Student: The target is a WYL domain-containing protein from Providencia: MSLRTIQRDFHERLVYLDIEQQEEGYRLAGGQSALRTDSDILQFAQITDITPLFPVLDRKLLSLLLSRHAQGSPYVVYHAPPKALPSVYGGFALITQAILDNRFIHYEIGGKTTHWVAPYKLTYFNGHWYVCGVMNGLIHAVELLHLRDVGLSARHFKPDTALLQRMTERAFIQALPHFQYIKGILHPHQT

The starting minibinder is: SVDEFIEEMYRERIAQAVQRYRDYLRENGVTDEAELERLVRRFRRVLESFRPEFFALKRALYGN

Predicted structure:
């Protein structure tokens, strides 16, 4: 959708939004106002250039983020340009929910299904989003763009605080593009 | 601080959006400067009412 279309749509809403702002008493006295919508908030986000860093920002994700889960962000953003690559296959919103709810996920990468991944952070580095978490007690990271068929499990996990702290460290974030090679060095075969 | 960073970004993004809206109005035939300025003031006022949403979304991204 073009900026001109967004500007036109938002322009047509301004009369109603301005009335609601000036008539704060109406909103409080009448409960929730029908004048301000989630669509208005999403258009605001587009107009003020919030949305380009999100691979997707839909109504469900917006609700999760605005509901004030003050206990830790599901995101780590490092070396942020103002935009990210769109994800047509990734489950950015679904993984965001899994992180906030401490739920396991599964996904397909390279035609192979990976189960019981405990997602800790969605981490942005150098134009790419990564899912960082724990699988089989070991740190696990994959690029979001490569994931297919992301699903939530009914099972929950308790985050390991020490591993979570490791995932916020600069050295870990900077190694994300080469994670598979570094994982092989750090966690040689033990069986 | 993260909140100070977000505040600076907020003010810059509002100013940029206001300028783009002014350009939009002129391209769509609003030529009277008094009317243009009235519409721009309304737009700015509405954008500023979304401050909580701006901070919530930016804190989700940068609040670590």
């Amino acid at each position: 959708m073009s900026l001109r279309t967004i500007q036109r749509d938002f322009h047509e809403r301004l009369v109603y939004l301005d009335i609601e702002q000036q008539e704060e008493g109406y909103r409080l006295a009448g409960g929730q106002s029908a004048l301000r919508t989630d669509s208005d908030i999403l258009q605001f986000a587009q107009i003020t250039d919030i949305t380009p860093l999100f691979p997707v920002l839909d109504r469900k994700l917006l609700s999760l983020l605005l509901s004030r889960h003050a206990q830790g962000s599901p995101y780590v953003v490092y070396h942020a340009p103002p935009k990210a690559l769109p994800s047509v296959y990734g489950g950015f919103a679904l993984i965001t929910q899994a992180i906030l709810d401490n739920r396991f996920i599964h996904y397909e990468i390279g035609g192979k299904t990976t189960h019981w991944v405990a997602p800790y952070k969605l981490t942005y580095f150098n134009g790419h989003w990564y899912v960082c978490g724990v699988m089989n007690g070991l740190i696990h990271a994959v690029e979001l763009l490569h994931l297919r068929d992301v699903g939530l499990s009914a099972r929950h996990f308790k985050p390991d605080t020490a591993l979570l702290q490791r995932m916020t460290e600069r050295a870990f974030i900077q190694a994300l593009p080469h994670f598979q090679y570094i994982k092989g060095i750090l966690h040689p075969h033990q069986t | 601080s993260v909140d100070e960073f977000i505040e600076e970004m907020y003010r810059e993004r509002i100013a940029q959006a206001v300028q783009r809206y002014r350009d939009y109005l002129r391209e769509n035939g609003v030529t009277d400067e008094a009317e243009l300025e009235r519409l721009v003031r309304r737009f700015r006022r509405v954008l500023e009412s979304f401050r909580p949403e701006f901070f919530a979304l930016k804190r989700a991204l940068y609040g670590n």

How does it sit?

Tutor: All structures and binding effects here are computed estimates, untested by experiment. Binder helix 1 lays Y21 and Y24 against target H11. Along helix 2, binder F43, V46 and F50 cover a hydrophobic patch around target F10 and L14, while binder L57 and L61 reach another around target I50, L65 and Y75.

Student: Does Q16→R/V46→L improve binding over the start?

Tutor: No, predicted binding declines sharply, and the mutant has no reliable placement. Binder Q16 has no steady contact to lose, whereas V46 nestles among target F10, L14, L17 and D18. Leucine may fit poorly there, though either substitution could be responsible.

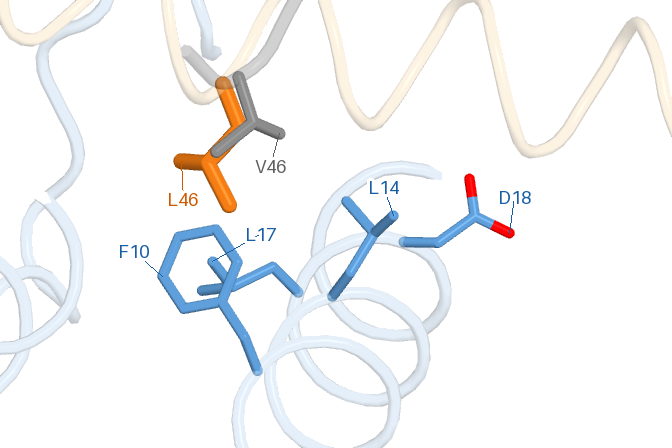
Binder V46→L beside target F10, L14, L17 and D18, with the old side chain gray, the new orange and target residues blue. Each close-up shows one of several predicted models, with close polar atoms joined by dashes; the description keeps to bonds found in a majority of the models.

Student: Would Y21→K/S49→F hurt how the binder sticks?

Tutor: Yes, it's predicted to hurt badly. Lysine still touches target H11 but loses tyrosine's hydrogen bond to it and its contact with target L14. Position 49 shifts from target Q21 to R36. Binder Y24 also leaves target Q7 and H11, suggesting that helix 1 is unsettled.

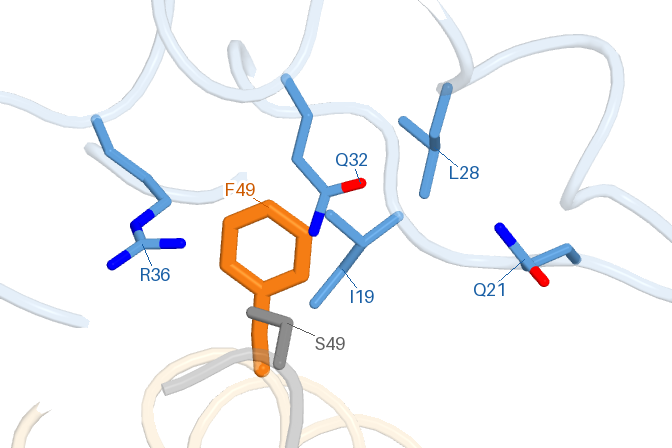
Binder S49→F near target Q21 and R36.

Student: Is I14→Q/L61→T stronger, weaker or unchanged?

Tutor: Much weaker in the prediction, with no dependable bound arrangement. Binder I14 only grazes the target, but L61 sits among target L53, F54, Y75, V77 and W129. Small, polar threonine probably fills that hydrophobic site poorly, although glutamine may contribute too.

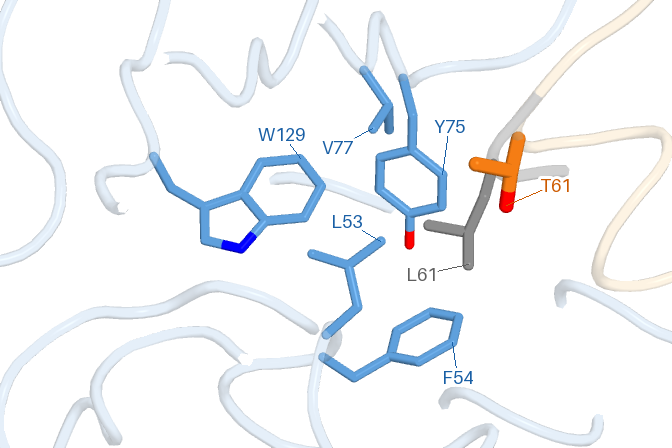
Binder L61→T, laid onto the earlier design's pose, with target L53, F54, Y75, V77 and W129.

Student: Does V46→M/L57→I tighten or loosen the modelled complex?

Tutor: It loosens it. Of valine's partners, methionine keeps only target L14, while isoleucine trades target L62 for F54. Binder R45 also loses its salt bridge to target D18. Both replacements are hydrophobic, so shape seems to matter.

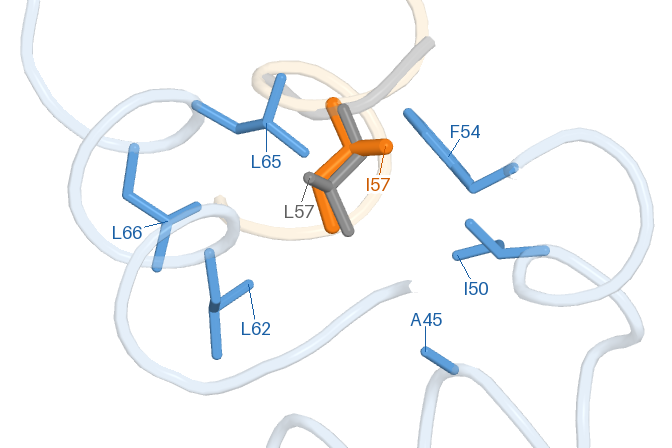
Binder L57→I among target I50, F54, L62 and L65.

Student: True or false: L57→M/K58→N would outperform the running best.

Tutor: False, they're predicted to roughly tie, so the start stays. Methionine retains target I50 and L65, and asparagine settles against target I50. Binder Y62 gains target L53 while binder R13 loses a hydrogen bond to target T48, so gains and losses may cancel.

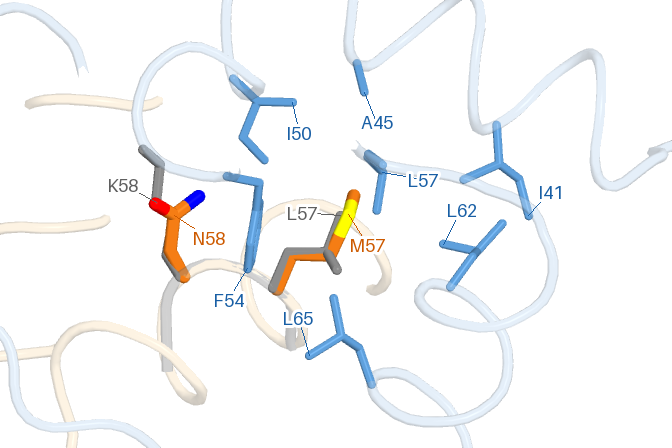
Binder L57→M/K58→N near target I50, L62 and L65.

Student: Does V46→K/F50→L improve on the running best?

Tutor: No, predicted binding falls steeply, and no trustworthy pose emerges. Binder F50 spans a broad patch including target F10, L17, I41 and F44. Shrinking it while putting a charge in valine's largely hydrophobic site plausibly disrupts the interface core.

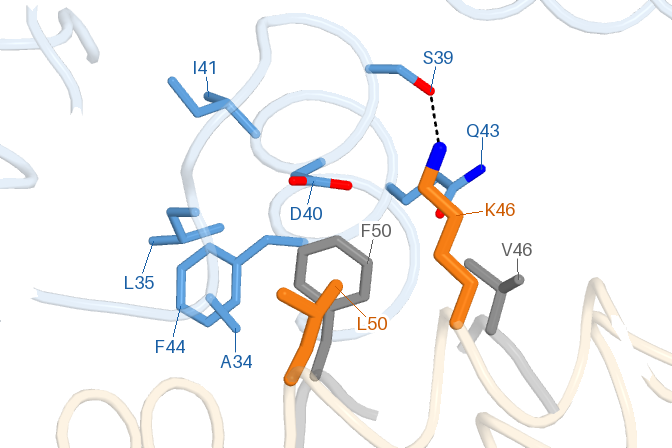
Binder V46→K/F50→L with target D40, I41 and F44.

Student: Would A60→F/Y62→F hurt binding?

Tutor: No, it's predicted to help, and this mutant becomes the running best. Binder F60 keeps alanine's backbone hydrogen bond to target S73 and contact with Y75, and adds packing against target L65, H69, S73 and P74. Binder F62, lacking the hydroxyl, moves from target V77 to P81 and P82. Aromatic rings stack well on prolines, so either substitution could help.

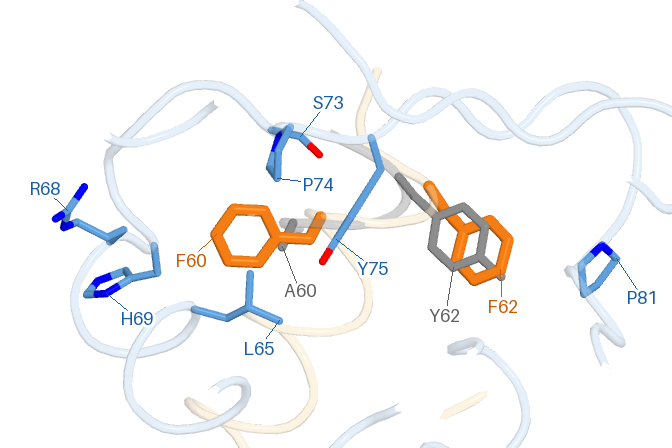
Binder A60→F/Y62→F with target L65, H69, P74, Y75 and P81.

Student: Which bin takes R13→H/F54→V: stronger, weaker or no change?

Tutor: Weaker, by prediction. Histidine retains target T48 and D49 and hydrogen-bonds to the former's backbone. Valine still meets target F44 and I50, but binder L57 loses target I50. Thinner hydrophobic packing is possible, though the contacts give no clear explanation.

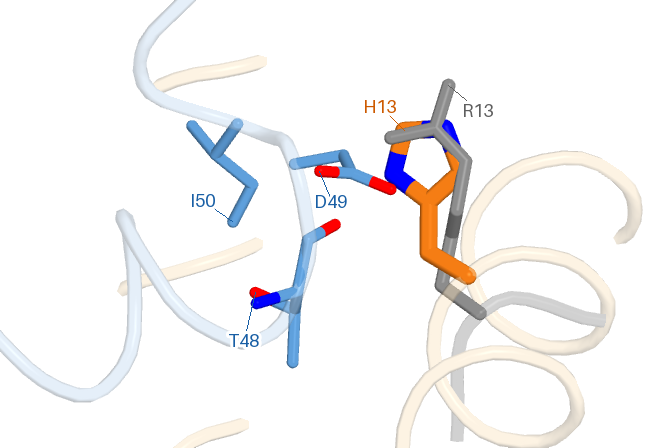
Binder R13→H beside target T48, D49 and I50.

Student: In the model, does R20→Y/S49→V tighten or loosen the complex?

Tutor: It loosens the modelled complex greatly, leaving the placement uncertain. In the running best, binder R20 hydrogen-bonds to target I47's backbone and pairs with target D49. Tyrosine cannot form that salt bridge, and branched valine may suit the helix beside target Q21 poorly.

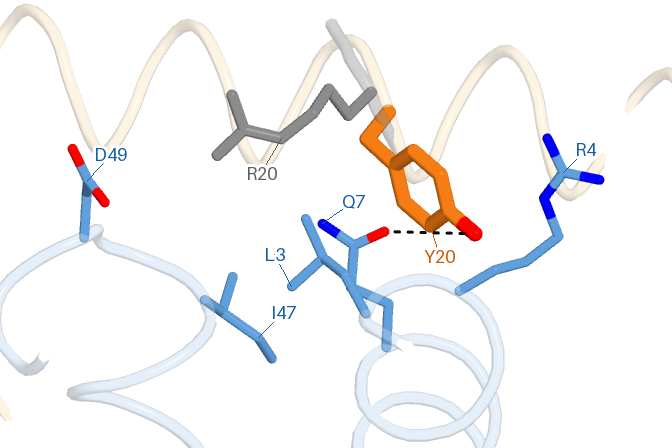
Binder R20→Y near target Q7, I47 and D49.

Student: True or false: Y21→H/F60→W would beat the running best.

Tutor: False, it's predicted to fall far short, without a convincing pose. Histidine may not reproduce tyrosine's reach to target H11 and L14, and tryptophan may overfill the site by target L65 and P74. Their effects can't be separated.

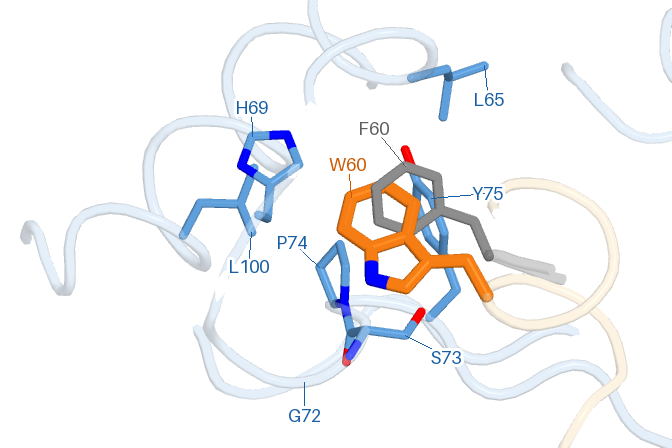
Binder F60→W near target L65, H69, P74 and Y75.

Student: Is binding improved with R45→Q/A56→S?

Tutor: No, predicted binding is about level, and the running best stays. Glutamine gives up the salt bridge to target D18, while serine, like alanine, only brushes target L66 and H69. That bridge appears dispensable here.

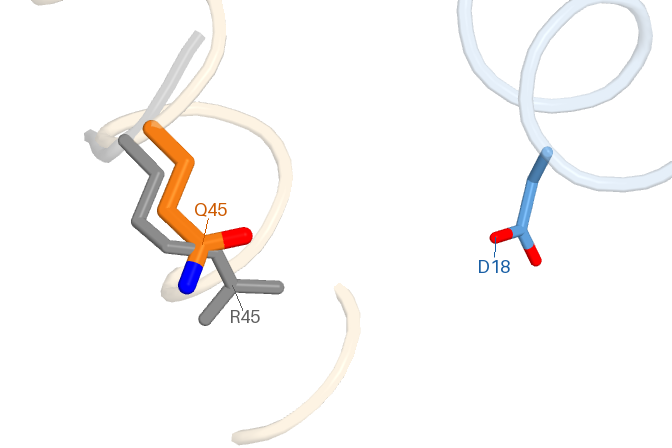
Binder R45→Q beside target D18.

Student: Would R20→K/S49→Y harm the binder's hold?

Tutor: No, it's expected to help, and both substitutions join the running best. Lysine keeps the backbone hydrogen bond to target Q7 but loses arginine's links to target I47 and D49. Tyrosine keeps serine's contacts with target Q21 and R36. Elsewhere, binder R42 gains a salt bridge to target D18, and binder F54 reaches target T48. The substituted residues' own contacts don't explain the gain, which may be indirect.

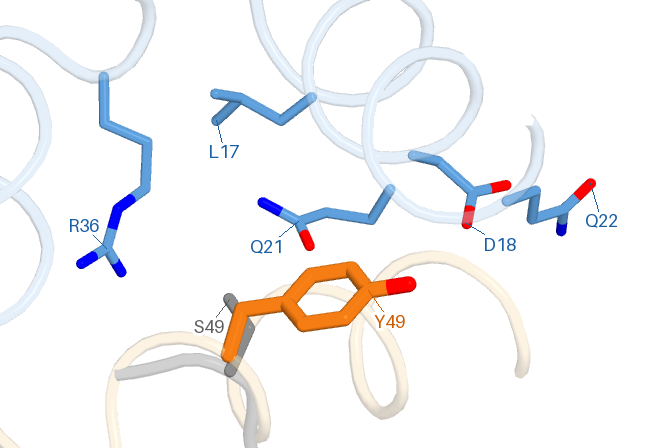
Binder S49→Y near target D18, Q21 and R36.

Student: How would you sort A17→G/A56→R: stronger, weaker or unchanged?

Tutor: Predicted weaker. Arginine gains packing and a hydrogen bond with target L66, but binder F60 loses target H69. Glycine drops alanine's faint touch on target I47 and tends to destabilize helices. Either cost might outweigh the new bond.

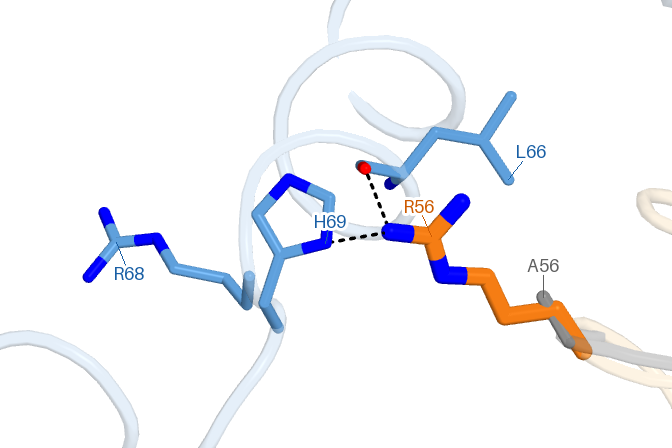
Binder A56→R beside target L66, R68 and H69.

Student: Does M9→F/E53→V make the complex tighter or looser?

Tutor: Far looser in the model. Phenylalanine gains target L53, but valine loses glutamate's salt bridge to target R36 and contact with L66, keeping only target I41. Helix 1 also loses contacts with target Q7 and L14. The missing charge pair is a plausible cause, though not isolated.

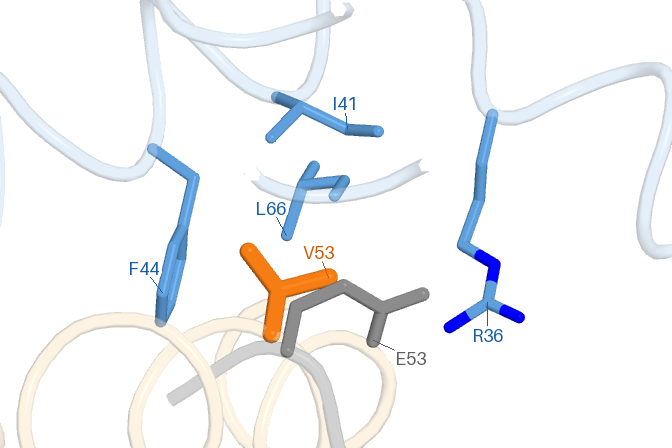
Binder E53→V near target R36, I41 and L66.

Student: True or false: Q16→R/V46→L, made on the present running best, would outperform it.

Tutor: False, it's again predicted to do far worse. Arginine forms a salt bridge to target D49, but leucine loses target F10 and L17, and helix 1 loses contacts with target Q7 and L14. The longer side chain may seat poorly in valine's niche.

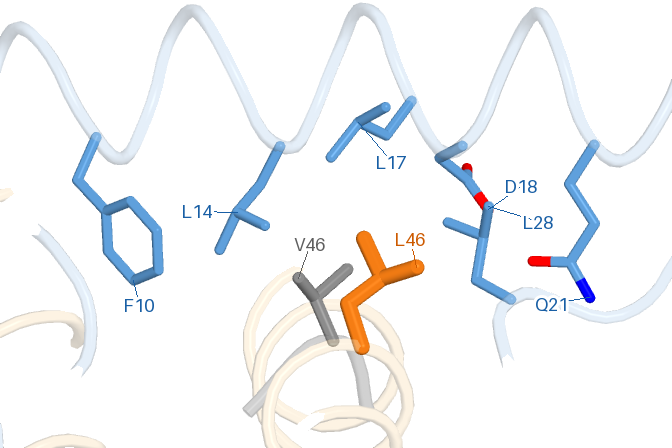
Binder V46→L among target F10, L14, L17 and D18.

Student: Which design is best overall?

Tutor: The one carrying R20→K/S49→Y/A60→F/Y62→F, predicted to bind far better than the start, with a confidently modelled interface: SVDEFIEEMYRERIAQAVQKYRDYLRENGVTDEAELERLVRRFRRVLEYFRPEFFALKRFLFGN

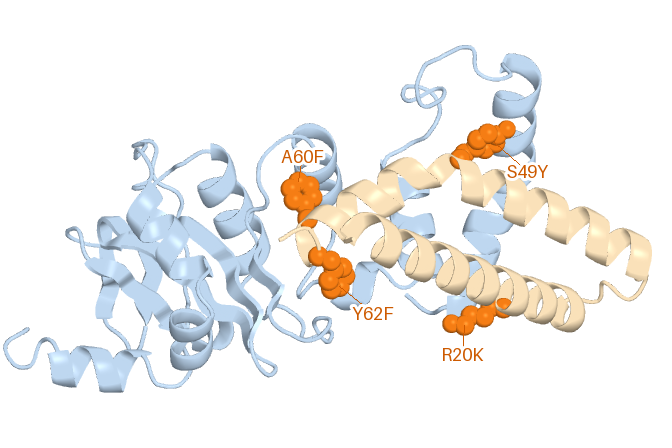
The final complex, with the target pale blue, the binder pale orange and side chains that differ from the start as orange spheres.

Student: What does this target want from a binder?

Tutor: The predictions favor a closely fitted hydrophobic face on binder helix 2: compact V46, aromatic F50 and F54, leucine or perhaps methionine at 57, and L61. Phenylalanines at 60 and 62 extend that face to the target's prolines. Around it, they favor binder Y21 against target H11, acidic E53 opposite target R36, and binder K20 together with Y49.

Because the substitutions come in pairs, each preference is an inference. The predictions argue against longer or charged residues at binder position 46, smaller ones at 50, 54 or 61, tryptophan at 60 and glycine at 17, and against trading established packing for a new polar contact at the edge.